Mutating a minibinder against an HTH lysR-type domain-containing protein

The target is an HTH lysR-type domain-containing protein from Pseudomonadota.

Target sequence: MARHLETFRLIDDVARAGSIRKAADDLNITSSALNRRIQRFEEEFGAQVFERLPRGVRLNAAGELLVQHYREQRSDFDRVQRQVSDLSGVRRGHVSIACSQALQPYFLPRQIARYRAEHPGVTFSVYVRDRTAAERELVSFTSDLALVFEPVYLVDFEVLASVPQPVYAMMAKDHPLTAKKVVRLRDCLAYPHVVPTAPIGVRHLLDLATQRMSEGLKPVVECDSFELARHYVQEEGAIGFQIPIGLKPEDAGELAIRQVSERDVAAGHLLLGQMRRRALPVASARFAIQLTTALAELEATMLSETGAAG

Starting binder: MREFLKESYEILENGNEEDLKEYFDILEKNEDELSKAEKKVVYSHLYYFAFYNFPDSKLFKKIKKKYKKVNK

Computed backbone of the complex, before any changes:
Amino acid sequence: MARHLETFRLIDDVARAGSIRKAADDLNITSSALNRRIQRFEEEFGAQVFERLPRGVRLNAAGELLVQHYREQRSDFDRVQRQVSDLSGVRRGHVSIACSQALQPYFLPRQIARYRAEHPGVTFSVYVRDRTAAERELVSFTSDLALVFEPVYLVDFEVLASVPQPVYAMMAKDHPLTAKKVVRLRDCLAYPHVVPTAPIGVRHLLDLATQRMSEGLKPVVECDSFELARHYVQEEGAIGFQIPIGLKPEDAGELAIRQVSERDVAAGHLLLGQMRRRALPVASARFAIQLTTALAELEATMLSETGAAG
Amino acid sequence: MREFLKESYEILENGNEEDLKEYFDILEKNEDELSKAEKKVVYSHLYYFAFYNFPDSKLFKKIKKKYKKVNK
Repeated sequence: MARHLETFRLIDDVARAGSIRKAADDLNITSSALNRRIQRFEEEFGAQVFERLPRGVRLNAAGELLVQHYREQRSDFDRVQRQVSDLSGVRRGHVSIACSQALQPYFLPRQIARYRAEHPGVTFSVYVRDRTAAERELVSFTSDLALVFEPVYLVDFEVLASVPQPVYAMMAKDHPLTAKKVVRLRDCLAYPHVVPTAPIGVRHLLDLATQRMSEGLKPVVECDSFELARHYVQEEGAIGFQIPIGLKPEDAGELAIRQVSERDVAAGHLLLGQMRRRALPVASARFAIQLTTALAELEATMLSETGAAG
Repeated sequence: MREFLKESYEILENGNEEDLKEYFDILEKNEDELSKAEKKVVYSHLYYFAFYNFPDSKLFKKIKKKYKKVNK
């Protein structure tokens, strides 16, 4: 079994690429050489591991079992290597995390900086992903953690922590709706507004809310960039929508924020998760504990500021 | 593994009241396979779906009670 580790890696590389040709290009070998190595393994293994498609390949049931086993084995070995590194007194490690765009500007950078202040030898890879891509990265062990806004399939995703995130409207400080502490969705939609494109989670919540309305969303801007949306709101005085974790706690600089009534737009959940039953690398397990604590503190702060129990 | 969760998204997008009741019963039956954090998420989905689609139903009242209990 150990002598097949390189072949398992090649099969995993082909599965990730969806194409023998693309994987071969990435590996700087010919497609025919890669295919021959896979076919030889399949003969020795006693089963095919790919099914052929008109435009590539994907794992069959046997291949899924094999690749899952390989990914778990590799992850466990990485954990042992880090434990051995810790015996030498040199604290090194790597944390990989997939996150929703809302985590990008404030929360996650601060958490990484806080972590590295205590563990300066640990490096990070951060990937901004939608929910589907984040789940795929957990299943493929490309990311150790995911910090994503729902909806999320929980079949293979283990939720380590969750925080409700009601939708907020962001607007100019002199916008008429700032007179209200909590705003109604229909009142927001009566003004020029910016909304995210699908499959962004805030857009999903807005779509669900407007299904029951005679008038839907009629945005002046749709975009897949929160930064573009925020800047457009600043420049043009439109209404934007975001969850609190993606908003600066001191929006005193530029924008007012107001909660959209939860009667109109459901709160979603921000989820910290991992692949079910995976033993995380030490650095990632420690970061997950830090994030769990930070999310609990954020939830406690939100409840005290709004006075709402939920 | 947790196969009972696979159909949740189809039900929560297009399900009728009978589908929702059936799913609610399945979730309660399998609660031991869900962490506290996971229960908060799952019952929040049911609560809002029932609130938007069946707000006057007996089922919604049951779901609302469960939702508040799990989030307490």

All structures and outcomes here are computed predictions, not laboratory measurements.

1. What happens when the binder's Met1 goes to Tyr and Tyr48 to Phe? Predicted affinity is lower than for the starting design, which remains the incumbent. Met1 only grazes the target, while Tyr48, in helix 3, hydrogen-bonds to target Glu262 and rests on Ala266. Phe lacks the hydroxyl for that bond, but the candidate has no reliable pose and neither mutation can be blamed alone.

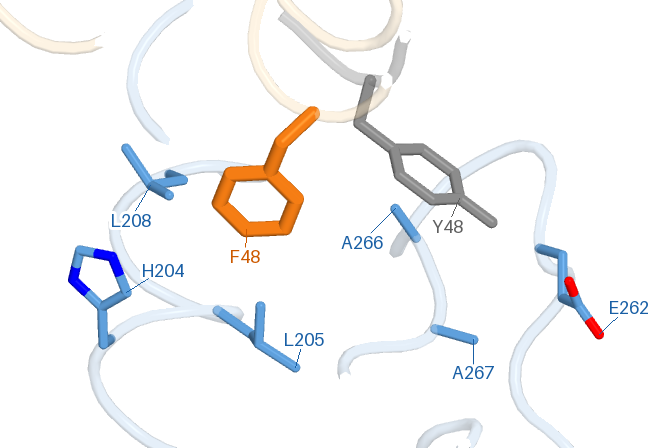
Tyr48 to Phe near target Glu262 and Ala266, with the old side chain gray, the new one orange and target residues blue. The close-ups each come from a single predicted structure, whose polar contacts are dashed; a bond that most other predictions lack is treated as absent in the text.

2. How does Tyr9 to Asn, in helix 1, fare? It scores below the incumbent. Tyr9 lies against target Val152 and Tyr153 and hydrogen-bonds to their backbone. The candidate cannot be placed with confidence; Asn may be too small to cover this loop.

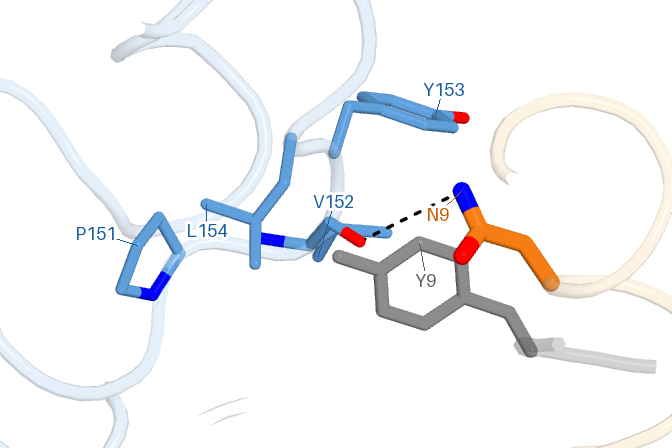
Tyr9 to Asn beside target Val152 and Tyr153.

3. What about Ser35 to Asn, in a binder loop? Predicted affinity is much higher, and this candidate becomes the incumbent. Ser35 hardly reaches target Val159, whereas Asn hydrogen-bonds to its backbone. The longer amide side chain probably bridges the gap to this strand.

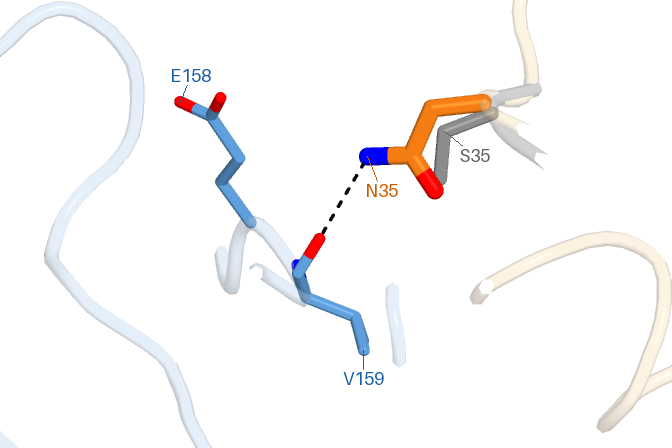
Ser35 to Asn beside target Glu158 and Val159.

4. What does Tyr52 to Gln do in helix 3? The calculation disfavors it. Tyr52 packs against target Arg212, Asp264 and Ala266 and bonds to the backbone of Glu262 and Ala266. Gln only skims that loop, apparently replacing little of what the ring supplies.

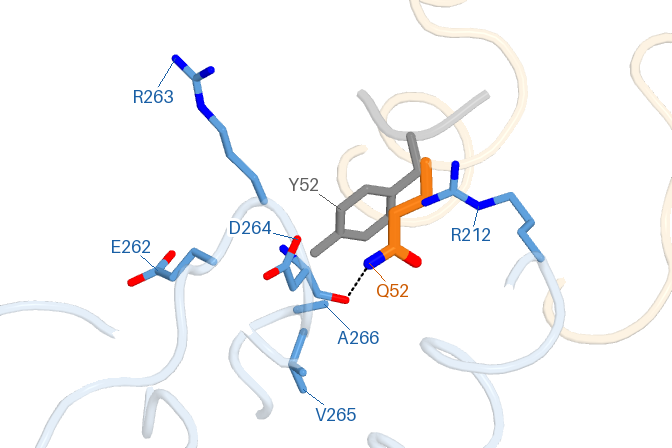
Tyr52 to Gln near target Arg212, Asp264 and Ala266.

5. How do Phe51 to Leu and Tyr52 to Trp compare with the incumbent? The pair is inferior by the score. Leu loses the contact Phe51 makes with target Arg263. Trp reaches target Leu208 and Val265 and bonds to the Arg263 backbone, but gives up the tyrosine's hydrogen bonds. Either mutation could carry the cost.

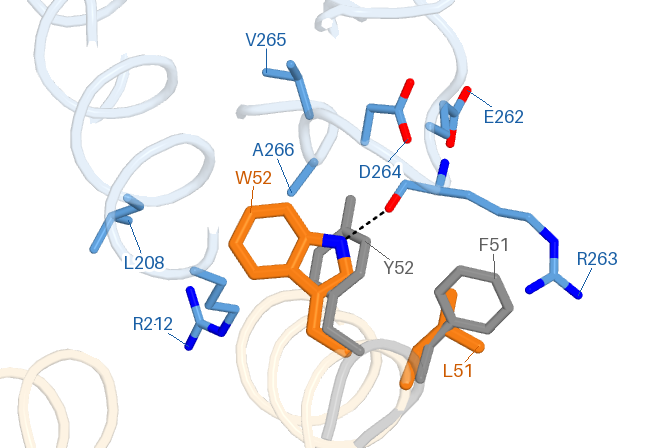
Phe51 to Leu and Tyr52 to Trp near target Leu208, Arg212 and Arg263.

6. What follows from Lys6 to Leu with Val41 to Glu? Predicted affinity is far lower, and no dependable pose emerges. In the incumbent, Lys6 just brushes target Val155, while Val41, in helix 3, sits against target His269. Burying a charge there may be costly, though the mutations are not tested separately.

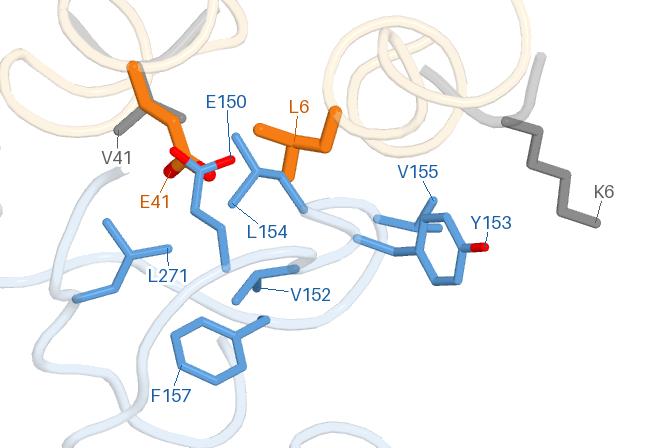
Lys6 to Leu and Val41 to Glu, laid onto the earlier pose, near target Glu150, Val155 and Leu271.

7. Where does Tyr48 to His rank? It scores below the incumbent. His keeps contact with target Ala266 and bonds to the Ala267 backbone, but loses the hydrogen bond to Glu262. The binder shifts, gaining a salt bridge from its Lys40 to target Glu299 while its Val41 and His45 lose their packing. The losses seem to outweigh the gains.

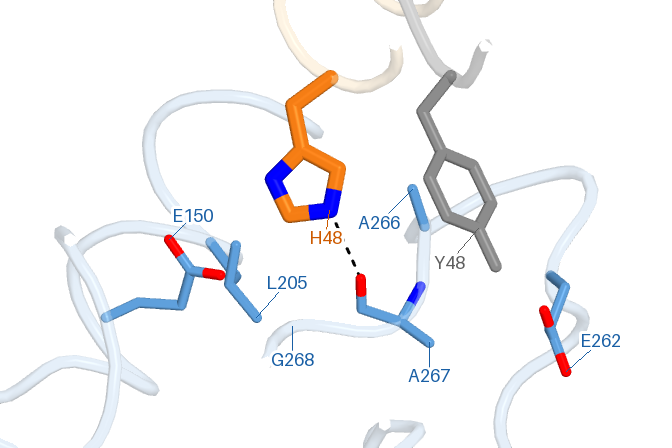
Tyr48 to His near target Glu262, Ala266 and Ala267.

8. What is the effect of Lys6 to Met with Glu38 to Phe? It is computed to be strongly unfavorable. Glu38, in helix 3, leans on target Val159 and hydrogen-bonds to its backbone, a bond the Phe side chain cannot make. That is a plausible cause, but the new pose is uncertain and Met6 may contribute.

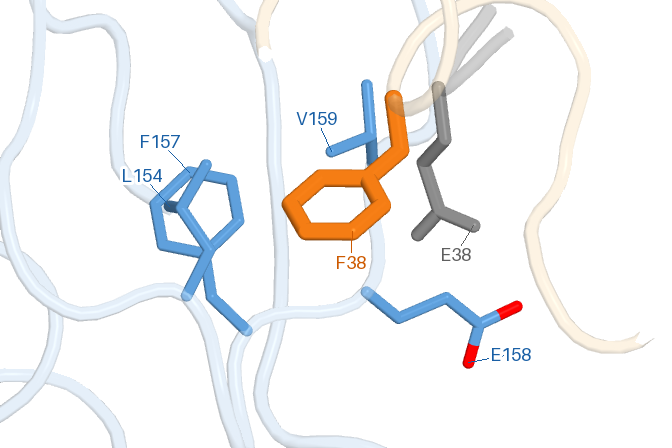
Glu38 to Phe beside target Phe157 and Val159.

9. What if Tyr48 to Arg accompanies Tyr52 to Gln? The calculation favors this candidate, making it the incumbent. In a shifted pose, Arg48 forms a salt bridge with target Glu150 and lies along Leu205, Leu208 and Ala266, suiting its charged tip and long hydrocarbon stem. Binder Glu33 pairs with target Arg276, while Gln52 makes only glancing contact. Arg48 is the sole difference from candidate 4, so it earns the credit in this background.

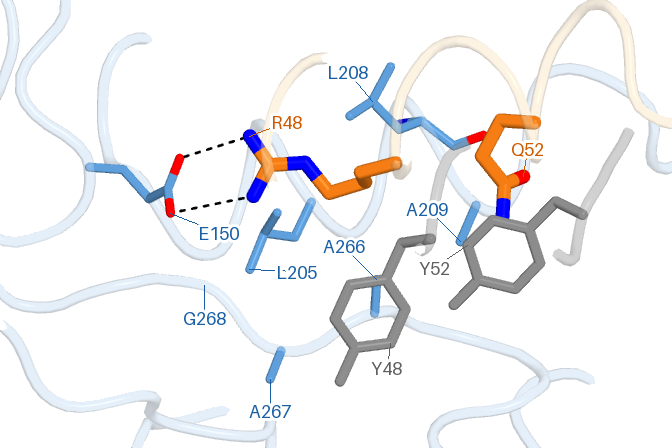
Tyr48 to Arg and Tyr52 to Gln near target Glu150, Leu205, Leu208 and Ala266.

10. How does Tyr9 to Lys with Lys58 to Asp turn out? Predicted affinity is lower. Lys9 keeps the tyrosine's contact with target Val152 and adds Tyr153, and binder position 58, in helix 4, has no lasting contact either way. The contacts do not explain the drop.

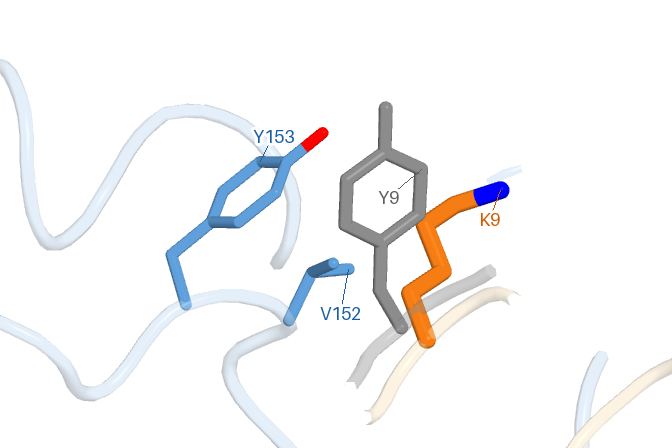
Tyr9 to Lys beside target Val152 and Tyr153.

11. And Tyr9 to Lys together with Arg48 to Tyr? This candidate scores far below the incumbent. Lys9 trades target Val152 for Tyr153 and comes near the positive charge of target Arg131. Tyr48 retains only target Ala266, and the salt bridges to target Glu150 and Arg276 disappear. Repulsion and lost charge pairing may both matter.

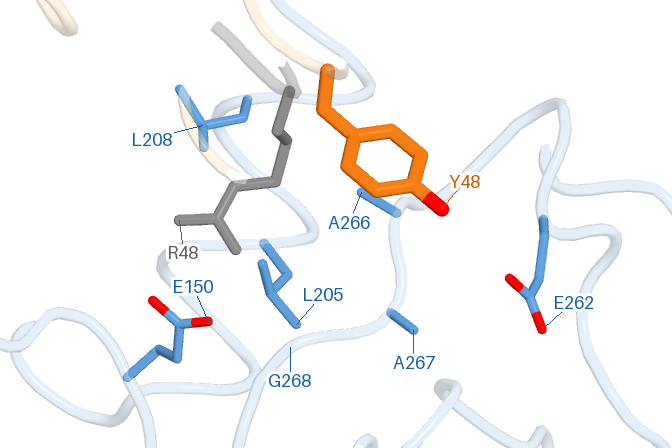
Arg48 to Tyr near target Glu150, Leu208 and Ala266.

12. What comes of Glu3 to Asn with Arg48 to Tyr? The pair is superior by the score and gives a new incumbent. The pose shifts, and Tyr48 exchanges the arginine's salt bridge for a hydrogen bond to target Glu262, also resting on Ala266 and Ala267. Binder Tyr9, Glu13 and Ala37 gain packing against target Glu150, Leu208 and Ala161, respectively, while binder Arg2 loses its bonds to the target backbone. Only Asn3 distinguishes this sequence from candidate 4, so it matters, although its faint contact with target Leu154 does not explain why.

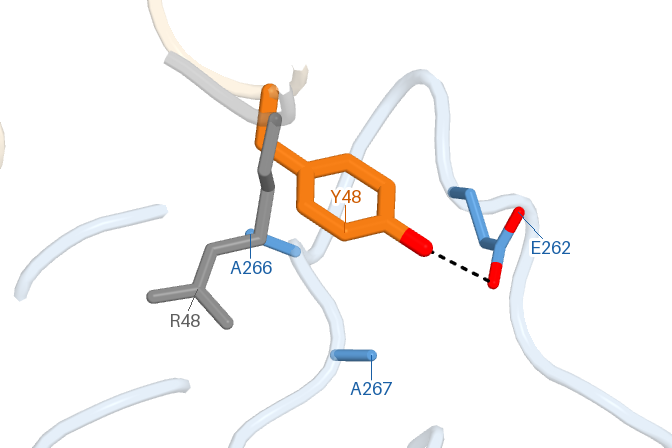
Arg48 to Tyr, with the old binder laid onto the new pose, near target Glu262, Ala266 and Ala267.

13. What do Glu13 to Leu and Val41 to Leu bring? They are heavily disfavored by the calculation. Leu13 still meets target Leu208 but cannot keep the glutamate's hydrogen bond to His204. Leu41 extends from target His269 to Leu271, and binder Ala37 loses its backbone bond to target Ser162. Other contacts appear, yet they seemingly fail to offset the lost bonds.

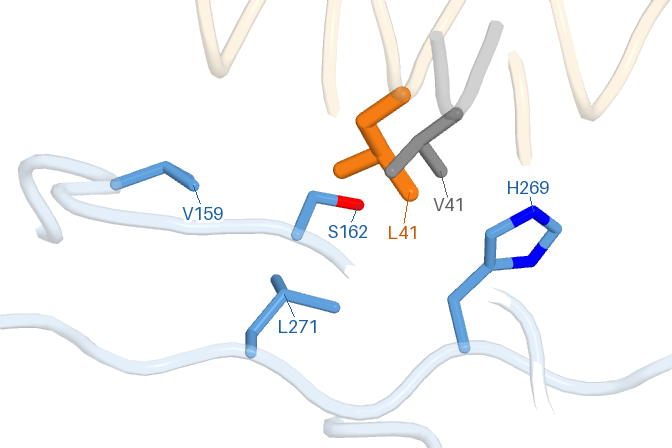
Val41 to Leu near target Ser162, His269 and Leu271.

14. How does Tyr9 to Lys perform alone? Predicted affinity is lower, so the incumbent stays. Tyr9 lies against target Glu150 and Pro151. Lys forms a salt bridge with the former and bonds to the latter's backbone, but also approaches target Arg131. Losing the ring's packing, perhaps together with repulsion, appears to cost more than these bonds return.

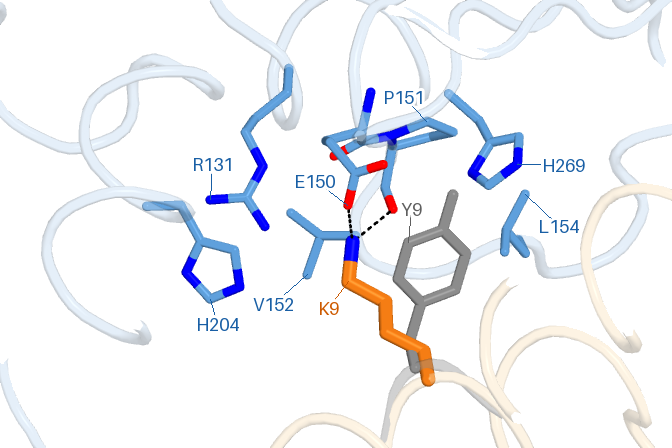
Tyr9 to Lys near target Arg131, Glu150 and Pro151.

The best design is candidate 12, carrying Glu3 to Asn, Ser35 to Asn and Tyr52 to Gln. It scores far above the start, and its interface is modelled with confidence.

Final binder: MRNFLKESYEILENGNEEDLKEYFDILEKNEDELNKAEKKVVYSHLYYFAFQNFPDSKLFKKIKKKYKKVNK

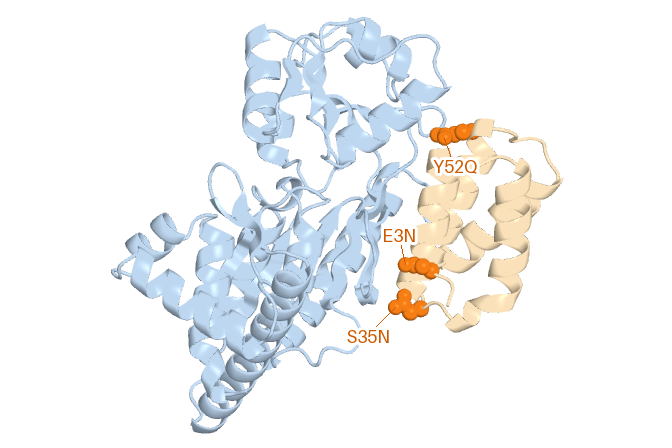
The final complex, with the target pale blue, the binder pale orange and side chains that differ from the start as orange spheres.

The predictions favor a binder that meets the target's strands with Asn35, bonded to the Val159 backbone, and with compact Ala37 and Val41 against target Ala161 and His269. Nearby, binder Glu38 rests on target Val159, Lys40 pairs with target Glu299, and Ser44 bonds to target His269. In helix 1, they favor an aromatic ring at position 9 and retain Glu13 as a partner for target His204.

Further along helix 3, they favor side chains that combine packing with a polar bond: Tyr48 toward target Glu262 or, in another pose, Arg48 toward target Glu150. Binder Phe51 covers target Arg263. Gln52 bonds to target Arg212 in the final design, but is favored only in company with Arg48 or Asn3.

The calculations argue against Asn or Lys at binder position 9 and His at 48. They also disfavor candidates that replace Glu13, Glu38, Val41 or Phe51, though that evidence comes only from paired mutations.